# Changes to a minibinder against lumazine synthase

The target was 6,7-dimethyl-8-ribityllumazine synthase.

Target sequence: MSGAGVPDMPALHAEDVTLAIVASTWHETICDALLDGARKVAEQAGVTDPTVVRVLGAIEIPVVAQALARTHDAVIALGVVIRGETPHFDYVCDAVTQGLTRVSLDASTPVANGVLTVNTENQALDRAGLPNSAEDKGAQAAAAALSTALTLRQLASPS

Starting binder sequence: SDGDLSEEERRKRRKTFEVLARYSKDRIRELEAKLEELINSPDFGSEENLKKALAIIERIISIKEEFKESAIKLSKIISIEELIEILKRIL

Co-folded model of the target and the binder:
């Protein structure tokens, strides 16, 4: 689904999947690029008006994702955590990962984790789908969220 | 069209260009160091090492072309004086 050598995009048809995106703001260029990548995949899949909510930082994402997961078929979480000079990096990464997993399982709703956790800004830029990026984590997260929502629908109606 | 951009949108595009410029500069420096190391190796000239060197050169050219495209896009929405000041900071 991601990385070098990804095949030409298989068509996702998710026209009636209700989609929400929660994206943090800190590291604005990177977060906006992640959001753009996710929006493009959603548009390609037929989702033209996802709910988009912005929060200040990555730590705020899980509680907003929780609210969105109650009213949408799929949620995409986007953000950036870069290891800094403070001891908070590991704490924030754990809080986001554990929180998003719990939200997804508690709501039985796919919550795709597109929050970059990296040691340097250039590592985040490498994954943000900007010119010269090696990959687009926002696009990957959107594809995963929509694909999983479709799979859950098939499981609910196994004809 | 571009002349109708809000001040906030203009600020975001200037910031994006500055981030991409620093990213491109860092990437090119890394690739040039790899190329220099490869050229100075005792077995430079082998088919394998020449293929690696060409791949590095192709990557550097690609990065420069994308940066040029970004600068052209920015030049359509900010003044030449602003663009010159940004480029001075990056250099």
């Amino acid at each position: 689904m991601s990385g070098a050598g990804v095949p030409d995009m298989p068509a996702l048809h998710a026209e009636d999947v209700t989609l929400a995106i929660v994206a943090s703001t800190w590291h604005e260029t990177i977060c906006d690029a992640l959001l753009d990548g996710a929006r493009k995949v959603a548009e390609q899949a037929g989702v033209t008006d996802p709910t988009v909510v912005r929060v200040l930082g990555a730590i705020e994402i899980p509680v907003v994702a929780q609210a969105l997961a109650r009213t949408h078929d799929a949620v995409i979480a986007l953000g950036v955590v870069i290891r800094g000079e403070t001891p908070h990096f590991d704490y924030v990464c754990d809080a986001v990962t554990q929180g998003l997993t719990r939200v997804s399982l508690d709501a039985s709703t796919p919550v795709a984790n597109g929050v970059l956790t990296v040691n340097t800004e250039n590592q985040a830029l490498d994954r943000a789908g900007l010119p010269n990026s090696a990959e687009d984590k926002g696009a990957q997260a959107a594809a995963a969220a929509l694909s999983t929502a479709l799979t859950l629908r098939q499981l609910a109606s196994p004809s | 069209s571009d002349g109708d951009l809000s001040e906030e949108e203009r600020r975001k595009r200037r910031k994006t260009f500055e981030v991409l410029a620093r990213y491109s500069k860092d990437r090119i420096r890394e690739l040039e160091a790899k190329l220099e190391e490869l050229i100075n190796s005792p077995d430079f000239g082998s088919e394998e090492n020449l293929k690696k060197a060409l791949a590095i050169i192709e990557r550097i050219i690609s990065i420069k072309e994308e940066f040029k495209e970004s600068a052209i896009k920015l030049s359509k929405i900010i003044s030449i004086e602003e663009l010159i000041e940004i480029l001075k900071r990056i250099l």

All structures and outcomes here were predicted by computation, and none was tested experimentally.

## Candidate 1

The K12T/L20I variant was expected to bind far less tightly than the parent sequence, here the starting design. In the binder's first helix, Lys12 had formed salt bridges with target Glu28 and Asp32, while Leu20 had rested against target Leu130 and Pro131. The candidate could not be placed reliably on the target. A short, neutral threonine cannot replace those salt bridges, which may have mattered, although neither change was tried alone. Both were dropped.

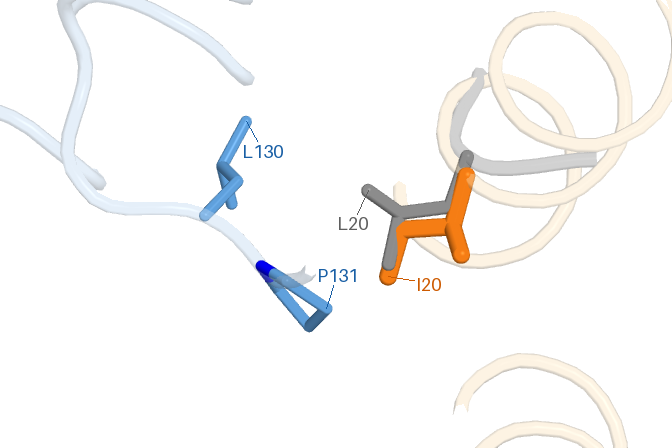
L20I overlaid on the parent pose, with the old side chain gray, the new one orange, and target Leu130 and Pro131 blue. The close-ups each come from a single predicted structure, whose polar contacts are dashed; only those that persist from model to model count as bonds in the text.

## Candidate 2

Prediction for R11A/Y23F/E66Y: probably a far worse binder than the parent sequence. Binder Arg11 had paired with target Glu28, binder Tyr23 had hydrogen-bonded to target Asp126 and the Asn132 backbone, and Glu66, in the binder's second helix, had lain against target Pro131. No dependable binding arrangement emerged, so the decline could not be traced to any one change. The starting design was kept.

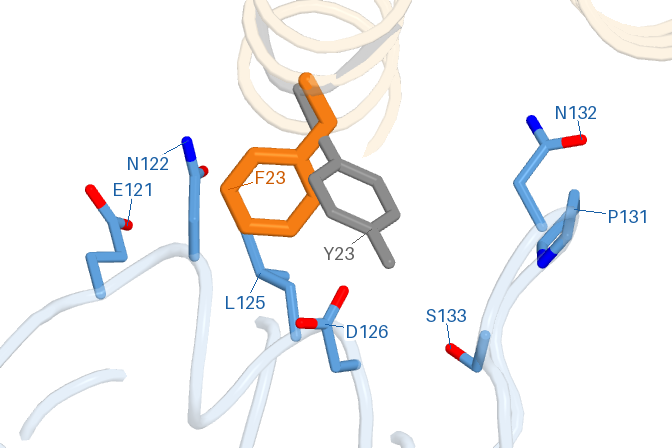
Y23F overlaid on the parent pose, near target Asn122, Leu125, Asp126 and Asn132.

## Candidate 3

The binder was changed by K12H/R27H/E66D, and the predicted outcome for binding was a steep decline. Its position on the target became uncertain. Histidine is shorter than lysine and mostly uncharged, so binder His12 probably could not bridge target Glu28 and Asp32. Binder Arg27 had only grazed target Asp126, while shortening binder Glu66 may have disturbed its contact with target Pro131. The parent sequence stood.

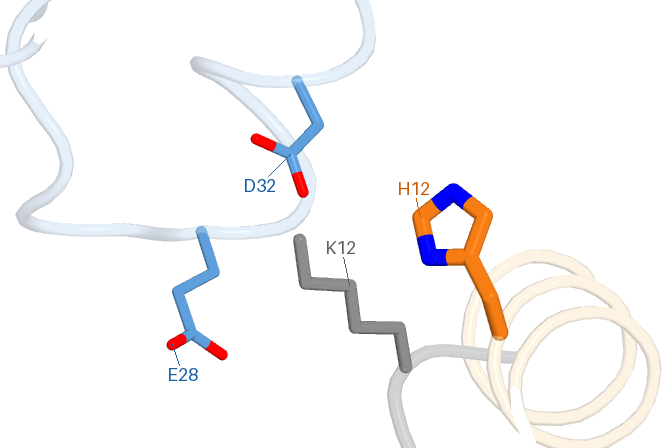
K12H beside target Glu28 and Asp32.

## Candidate 4

The L20V/Y23F variant was expected to bind more tightly than the parent sequence. The smaller binder Val20 still reached target Leu130 and Pro131. Binder Phe23 gave up the tyrosine's hydrogen bonds but kept its ring against target Asn122, Leu125 and Asp126. Burying a hydroxyl means stripping away water, and those bonds may not have repaid that cost, though the gain could also have come from valine. This candidate became the parent sequence.

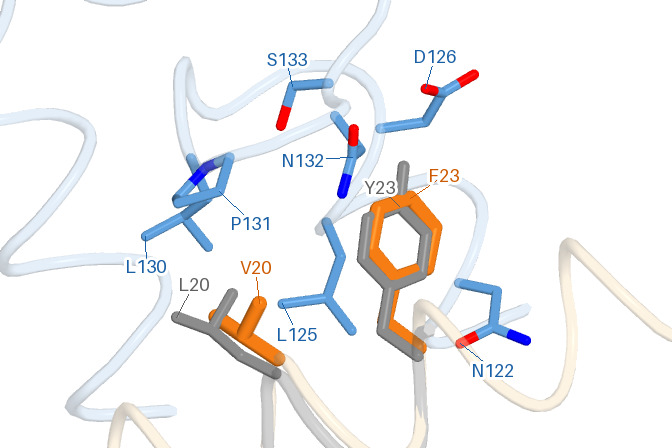
Y23F and L20V among target Asn122, Leu125, Asp126, Leu130 and Pro131.

## Candidate 5

Prediction for K15H/D26M/E66Y: probably a much weaker binder than the new parent sequence. Binder Lys15 had only brushed target Thr29, but binder Asp26 had hydrogen-bonded to target Asn122, and binder Glu66 had by now settled against target Asn132. The candidate found no convincing placement. Losing the aspartate's hydrogen bond or crowding the target loop with tyrosine could each have contributed. Nothing was carried forward.

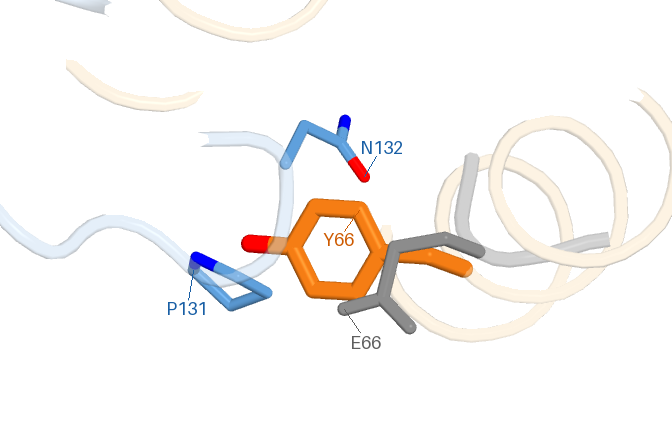
E66Y beside target Pro131 and Asn132.

## Candidate 6

The changes V20A/R27E/E66Q were made, and modelled binding fell sharply. In the parent sequence, Val20 had covered target Leu130 and Pro131, Arg27 had formed a salt bridge with target Asp126, and Glu66 had touched target Asn132. Alanine offers less nonpolar surface, and glutamate at binder position 27 might repel target Asp126, but the complex was too uncertain to confirm either idea. The candidate was discarded.

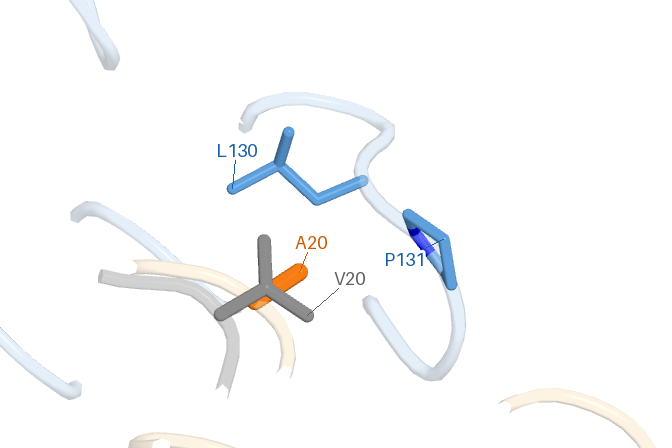
V20A beside target Leu130 and Pro131.

## Candidate 7

The T16D/V19I variant was predicted to bind less tightly than the parent sequence. In the first helix, binder Asp16 kept the threonine's contact with target Thr29 and added a hydrogen bond, while binder Ile19 met target Thr29 and Leu125 as valine had. Elsewhere, binder Val20 lost target Pro131, and target Glu28 lost both its salt bridge with binder Arg11 and its unfavorable closeness to binder Glu8. This suggested a helix shift that outweighed the new bond. Neither change was kept.

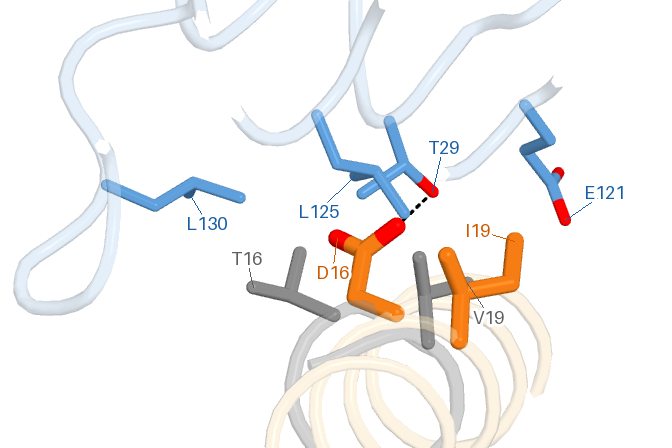
V19I and T16D with target Thr29, Glu121, Leu125 and Leu130.

## Candidate 8

Prediction for E8K/F23T/R27I: probably a far poorer binder than the parent sequence. Lysine at binder position 8 removed a like-charge pairing with target Glu28, but isoleucine at 27 could not form the salt bridge to target Asp126. Threonine at 23 was also much smaller than the ring that had spanned target Asn122, Leu125 and Asp126. Losing that ring was a plausible cause, although there was no trustworthy pose to inspect. The parent sequence was retained.

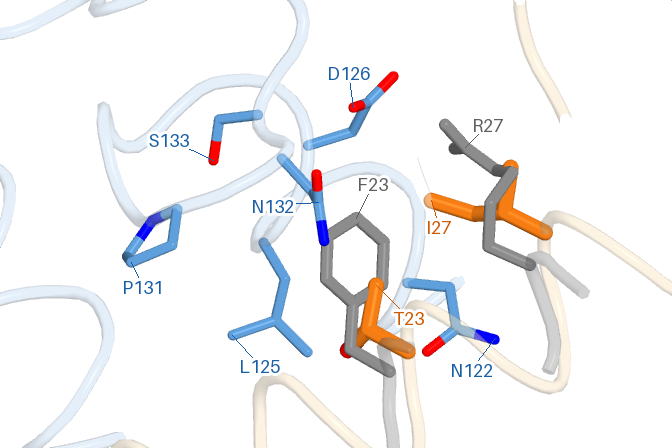
F23T and R27I near target Asn122, Leu125, Asp126 and Asn132.

## Candidate 9

The binder received F23Y/D26N, and the computed outcome was a large decline in binding. Binder Tyr23 kept the ring contacts, regained its hydrogen bond to target Asp126 and also touched target Asn132. Binder Asn26, however, lost the aspartate's hydrogen bond to target Asn122 and hardly reached it. A neutral amide is a weaker acceptor than a carboxylate, which may explain part of the decline, but the restored hydroxyl could have shared the blame. Both changes were set aside.

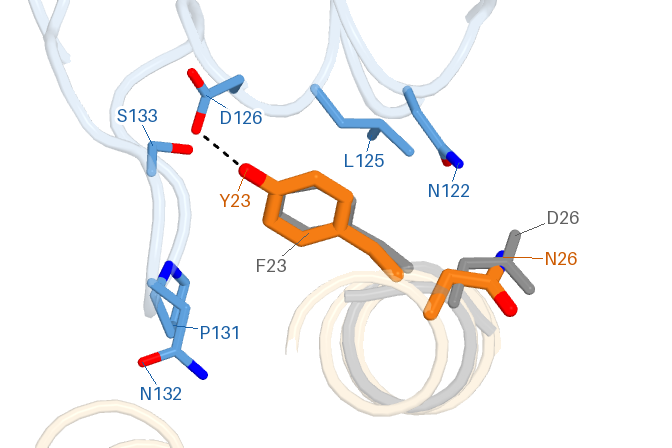
F23Y and D26N near target Asn122, Leu125, Asp126 and Asn132.

## Candidate 10

The E66N/F67M/I80K variant was expected to bind more tightly than the parent sequence. Binder Asn66 added a hydrogen bond to target Asn132, where glutamate had only made contact. Its neighbor Met67 just reached the same target residue, and position 80, in the binder's third helix, stayed clear of the target. Amides can both donate and accept hydrogen bonds, making the asparagine pair a reasonable explanation, though it was never isolated. All three changes entered the parent sequence.

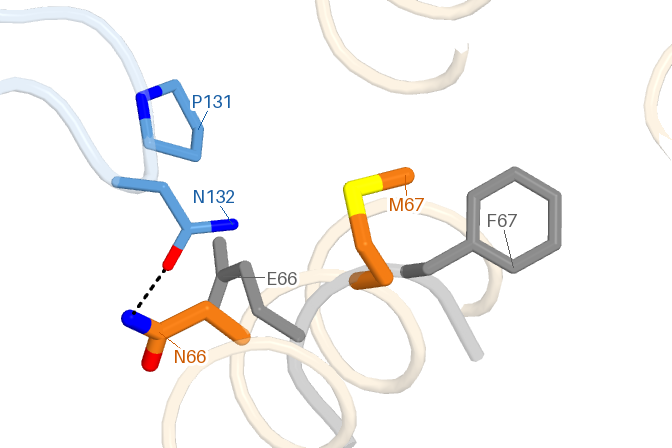
E66N and F67M beside target Pro131 and Asn132.

## Candidate 11

Prediction for T16D/K52E/I84R: probably a worse binder than the updated parent sequence. Binder positions 52 and 84 had no lasting target contact before or after. Binder Asp16 again hydrogen-bonded to target Thr29, and again binder Arg11 and Val20 parted from target Glu28 and Pro131, respectively. Seeing the pattern of candidate 7 with different accompanying changes pointed to aspartate as the likely cause. The candidate was dropped.

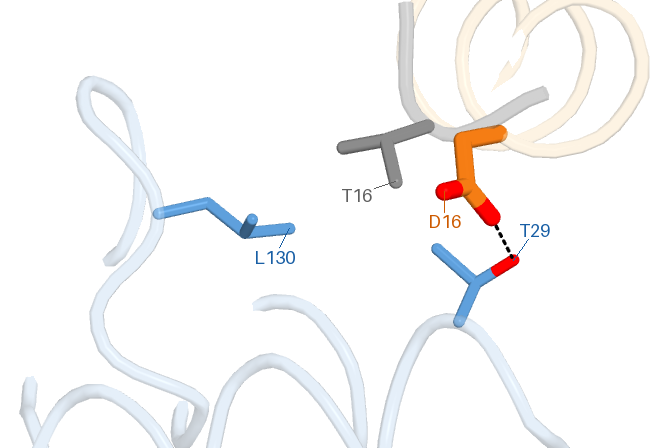
T16D beside target Thr29 and Leu130.

## Candidate 12

The changes V19I/V20I/I63T were introduced, and predicted binding stayed about the same. Binder Ile19 held target Thr29 and Leu125, while binder Ile20 kept target Pro131 but lost Leu130. In the second helix, binder Thr63 preserved both the packing and the backbone hydrogen bond with target Asn132. Salt bridges from binder Arg11 to target Glu28 and binder Lys12 to target Asp32 disappeared, perhaps offset by binder Glu8 moving away from target Glu28. The parent sequence was left as it was.

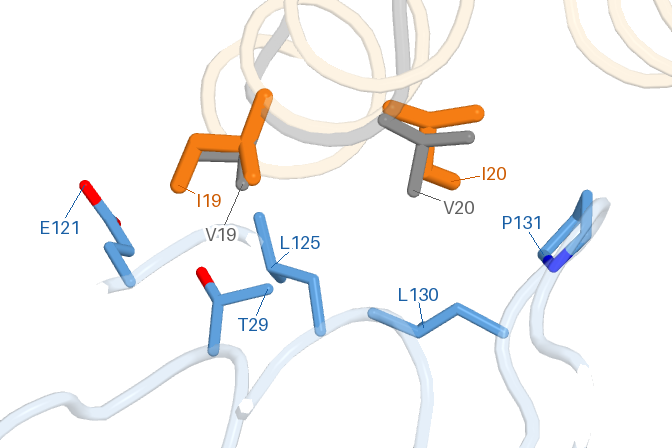
V19I and V20I with target Thr29, Leu125, Leu130 and Pro131.

## Candidate 13

The R11Q/K12L/F23H variant was predicted to bind much less tightly than the parent sequence. It removed the positive charges facing target Glu28 and Asp32, and put a smaller, more polar ring where binder Phe23 had met target Asn122, Leu125, Asp126 and Asn132. No credible pose remained, possibly because two separate parts of the interface were weakened at once. None of the changes was adopted.

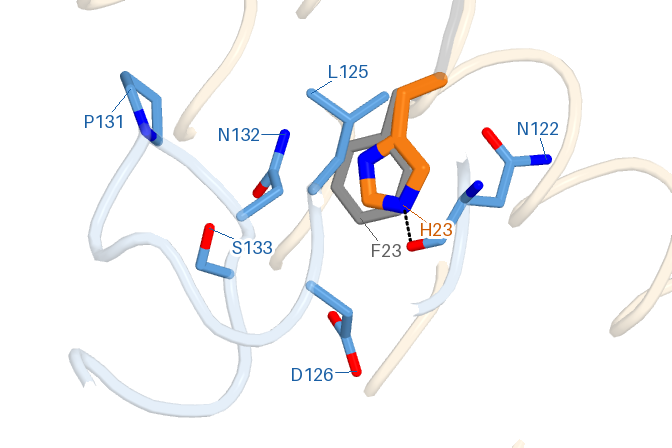
F23H among target Asn122, Leu125, Asp126 and Asn132.

## Candidate 14

Prediction for T16S/S70D: probably a weaker binder than the parent sequence. Binder Ser16, lacking threonine's methyl group, only skimmed target Thr29. In the second helix, binder Asp70 lost the serine's faint contact with target Pro131. Binder Val20 also left that proline, binder Arg22 lost a salt bridge to target Glu121, and binder Ser24 lost a hydrogen bond to target Asn132. Either change could have loosened the fit, and neither was kept.

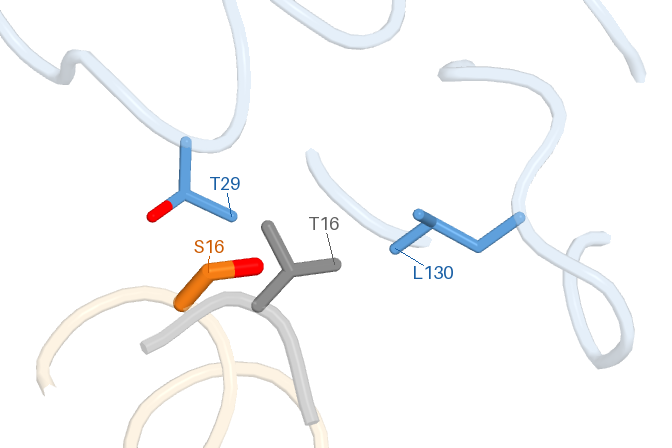
T16S beside target Thr29 and Leu130.

## Candidate 15

The binder was changed by G3S/R27L/S70E, and the predicted outcome for binding was an improvement. Binder Glu70 lay against target Pro131, plausibly because its longer chain reached a ring that serine had only grazed. Binder Leu27 gave up the salt bridge to target Asp126 and lightly touched target Asn132, while Ser3, in a binder loop, made no steady contact.

Binder Phe23 gained contact with target Ser133, and binder Arg59 hydrogen-bonded to the backbone of target Asn132, although binder Arg22 lost target Glu121. A closer fit to the target loop seemed to outweigh the lost salt bridges. The three changes were carried forward together.

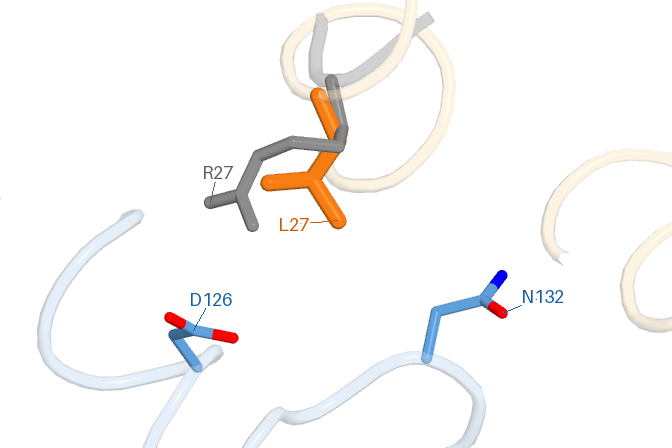
R27L beside target Asp126 and Asn132.

## Candidate 16

The T16Y/M67R variant was expected to bind far less tightly than the parent sequence. Binder Tyr16 pressed against target Leu130, where threonine had only brushed target Thr29 and Leu130, and binder Arg67 lost methionine's slight contact with target Asn132. Binder Phe23 also left target Ser133, and binder Asn66 lost its hydrogen bond and packing with target Asn132. The bulky ring or the new charge may have displaced the binder from the loop. The parent sequence stood.

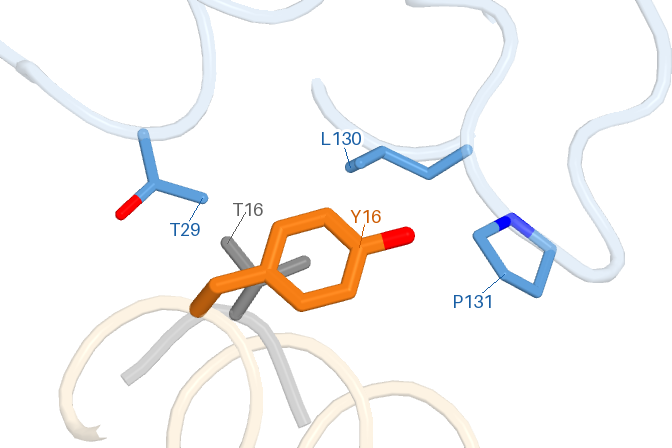
T16Y near target Thr29, Leu130 and Pro131.

## Final design and what the predictions favored

Candidate 15 was the best design overall and was predicted to bind far better than the start. It carried G3S/L20V/Y23F/R27L/E66N/F67M/S70E/I80K.

Final sequence: SDSDLSEEERRKRRKTFEVVARFSKDLIRELEAKLEELINSPDFGSEENLKKALAIIERIISIKENMKEEAIKLSKIISKEELIEILKRIL

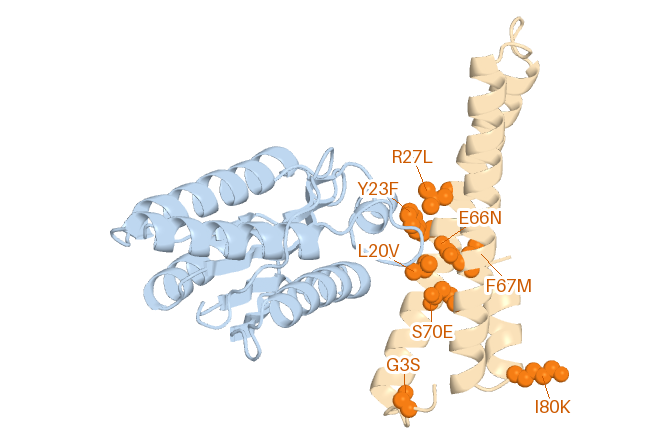
The final complex, with the target pale blue, the binder pale orange and side chains differing from the start as orange spheres.

The predictions favored a compact nonpolar patch on the binder's first helix: Val19 against target Thr29 and Leu125, Val20 against target Leu130 and Pro131, and Phe23 spanning target Asn122, Leu125, Asp126, Asn132 and Ser133. Isoleucine was tolerated at 19 and 20. Charged residues flanked the patch, with binder Lys12 paired to target Asp32 and binder Asp26 hydrogen-bonded to target Asn122.

They also favored a close hold on the target loop. Target Asn132 took hydrogen bonds from binder Ser24, Arg59 and Asn66 and packing from binder Ile63, while target Pro131 suited the long side chain of binder Glu70.

The predictions disfavored candidates that replaced binder Lys12 or Asp26, put a small or more polar residue at 23, placed tyrosine at 66, or exchanged Thr16 for aspartate, serine or tyrosine, although each of these came with other changes. An added hydrogen bond did not guarantee a gain, and some salt bridges were dispensable. The favored designs preserved the nonpolar patch while fitting more closely around target Pro131 and Asn132.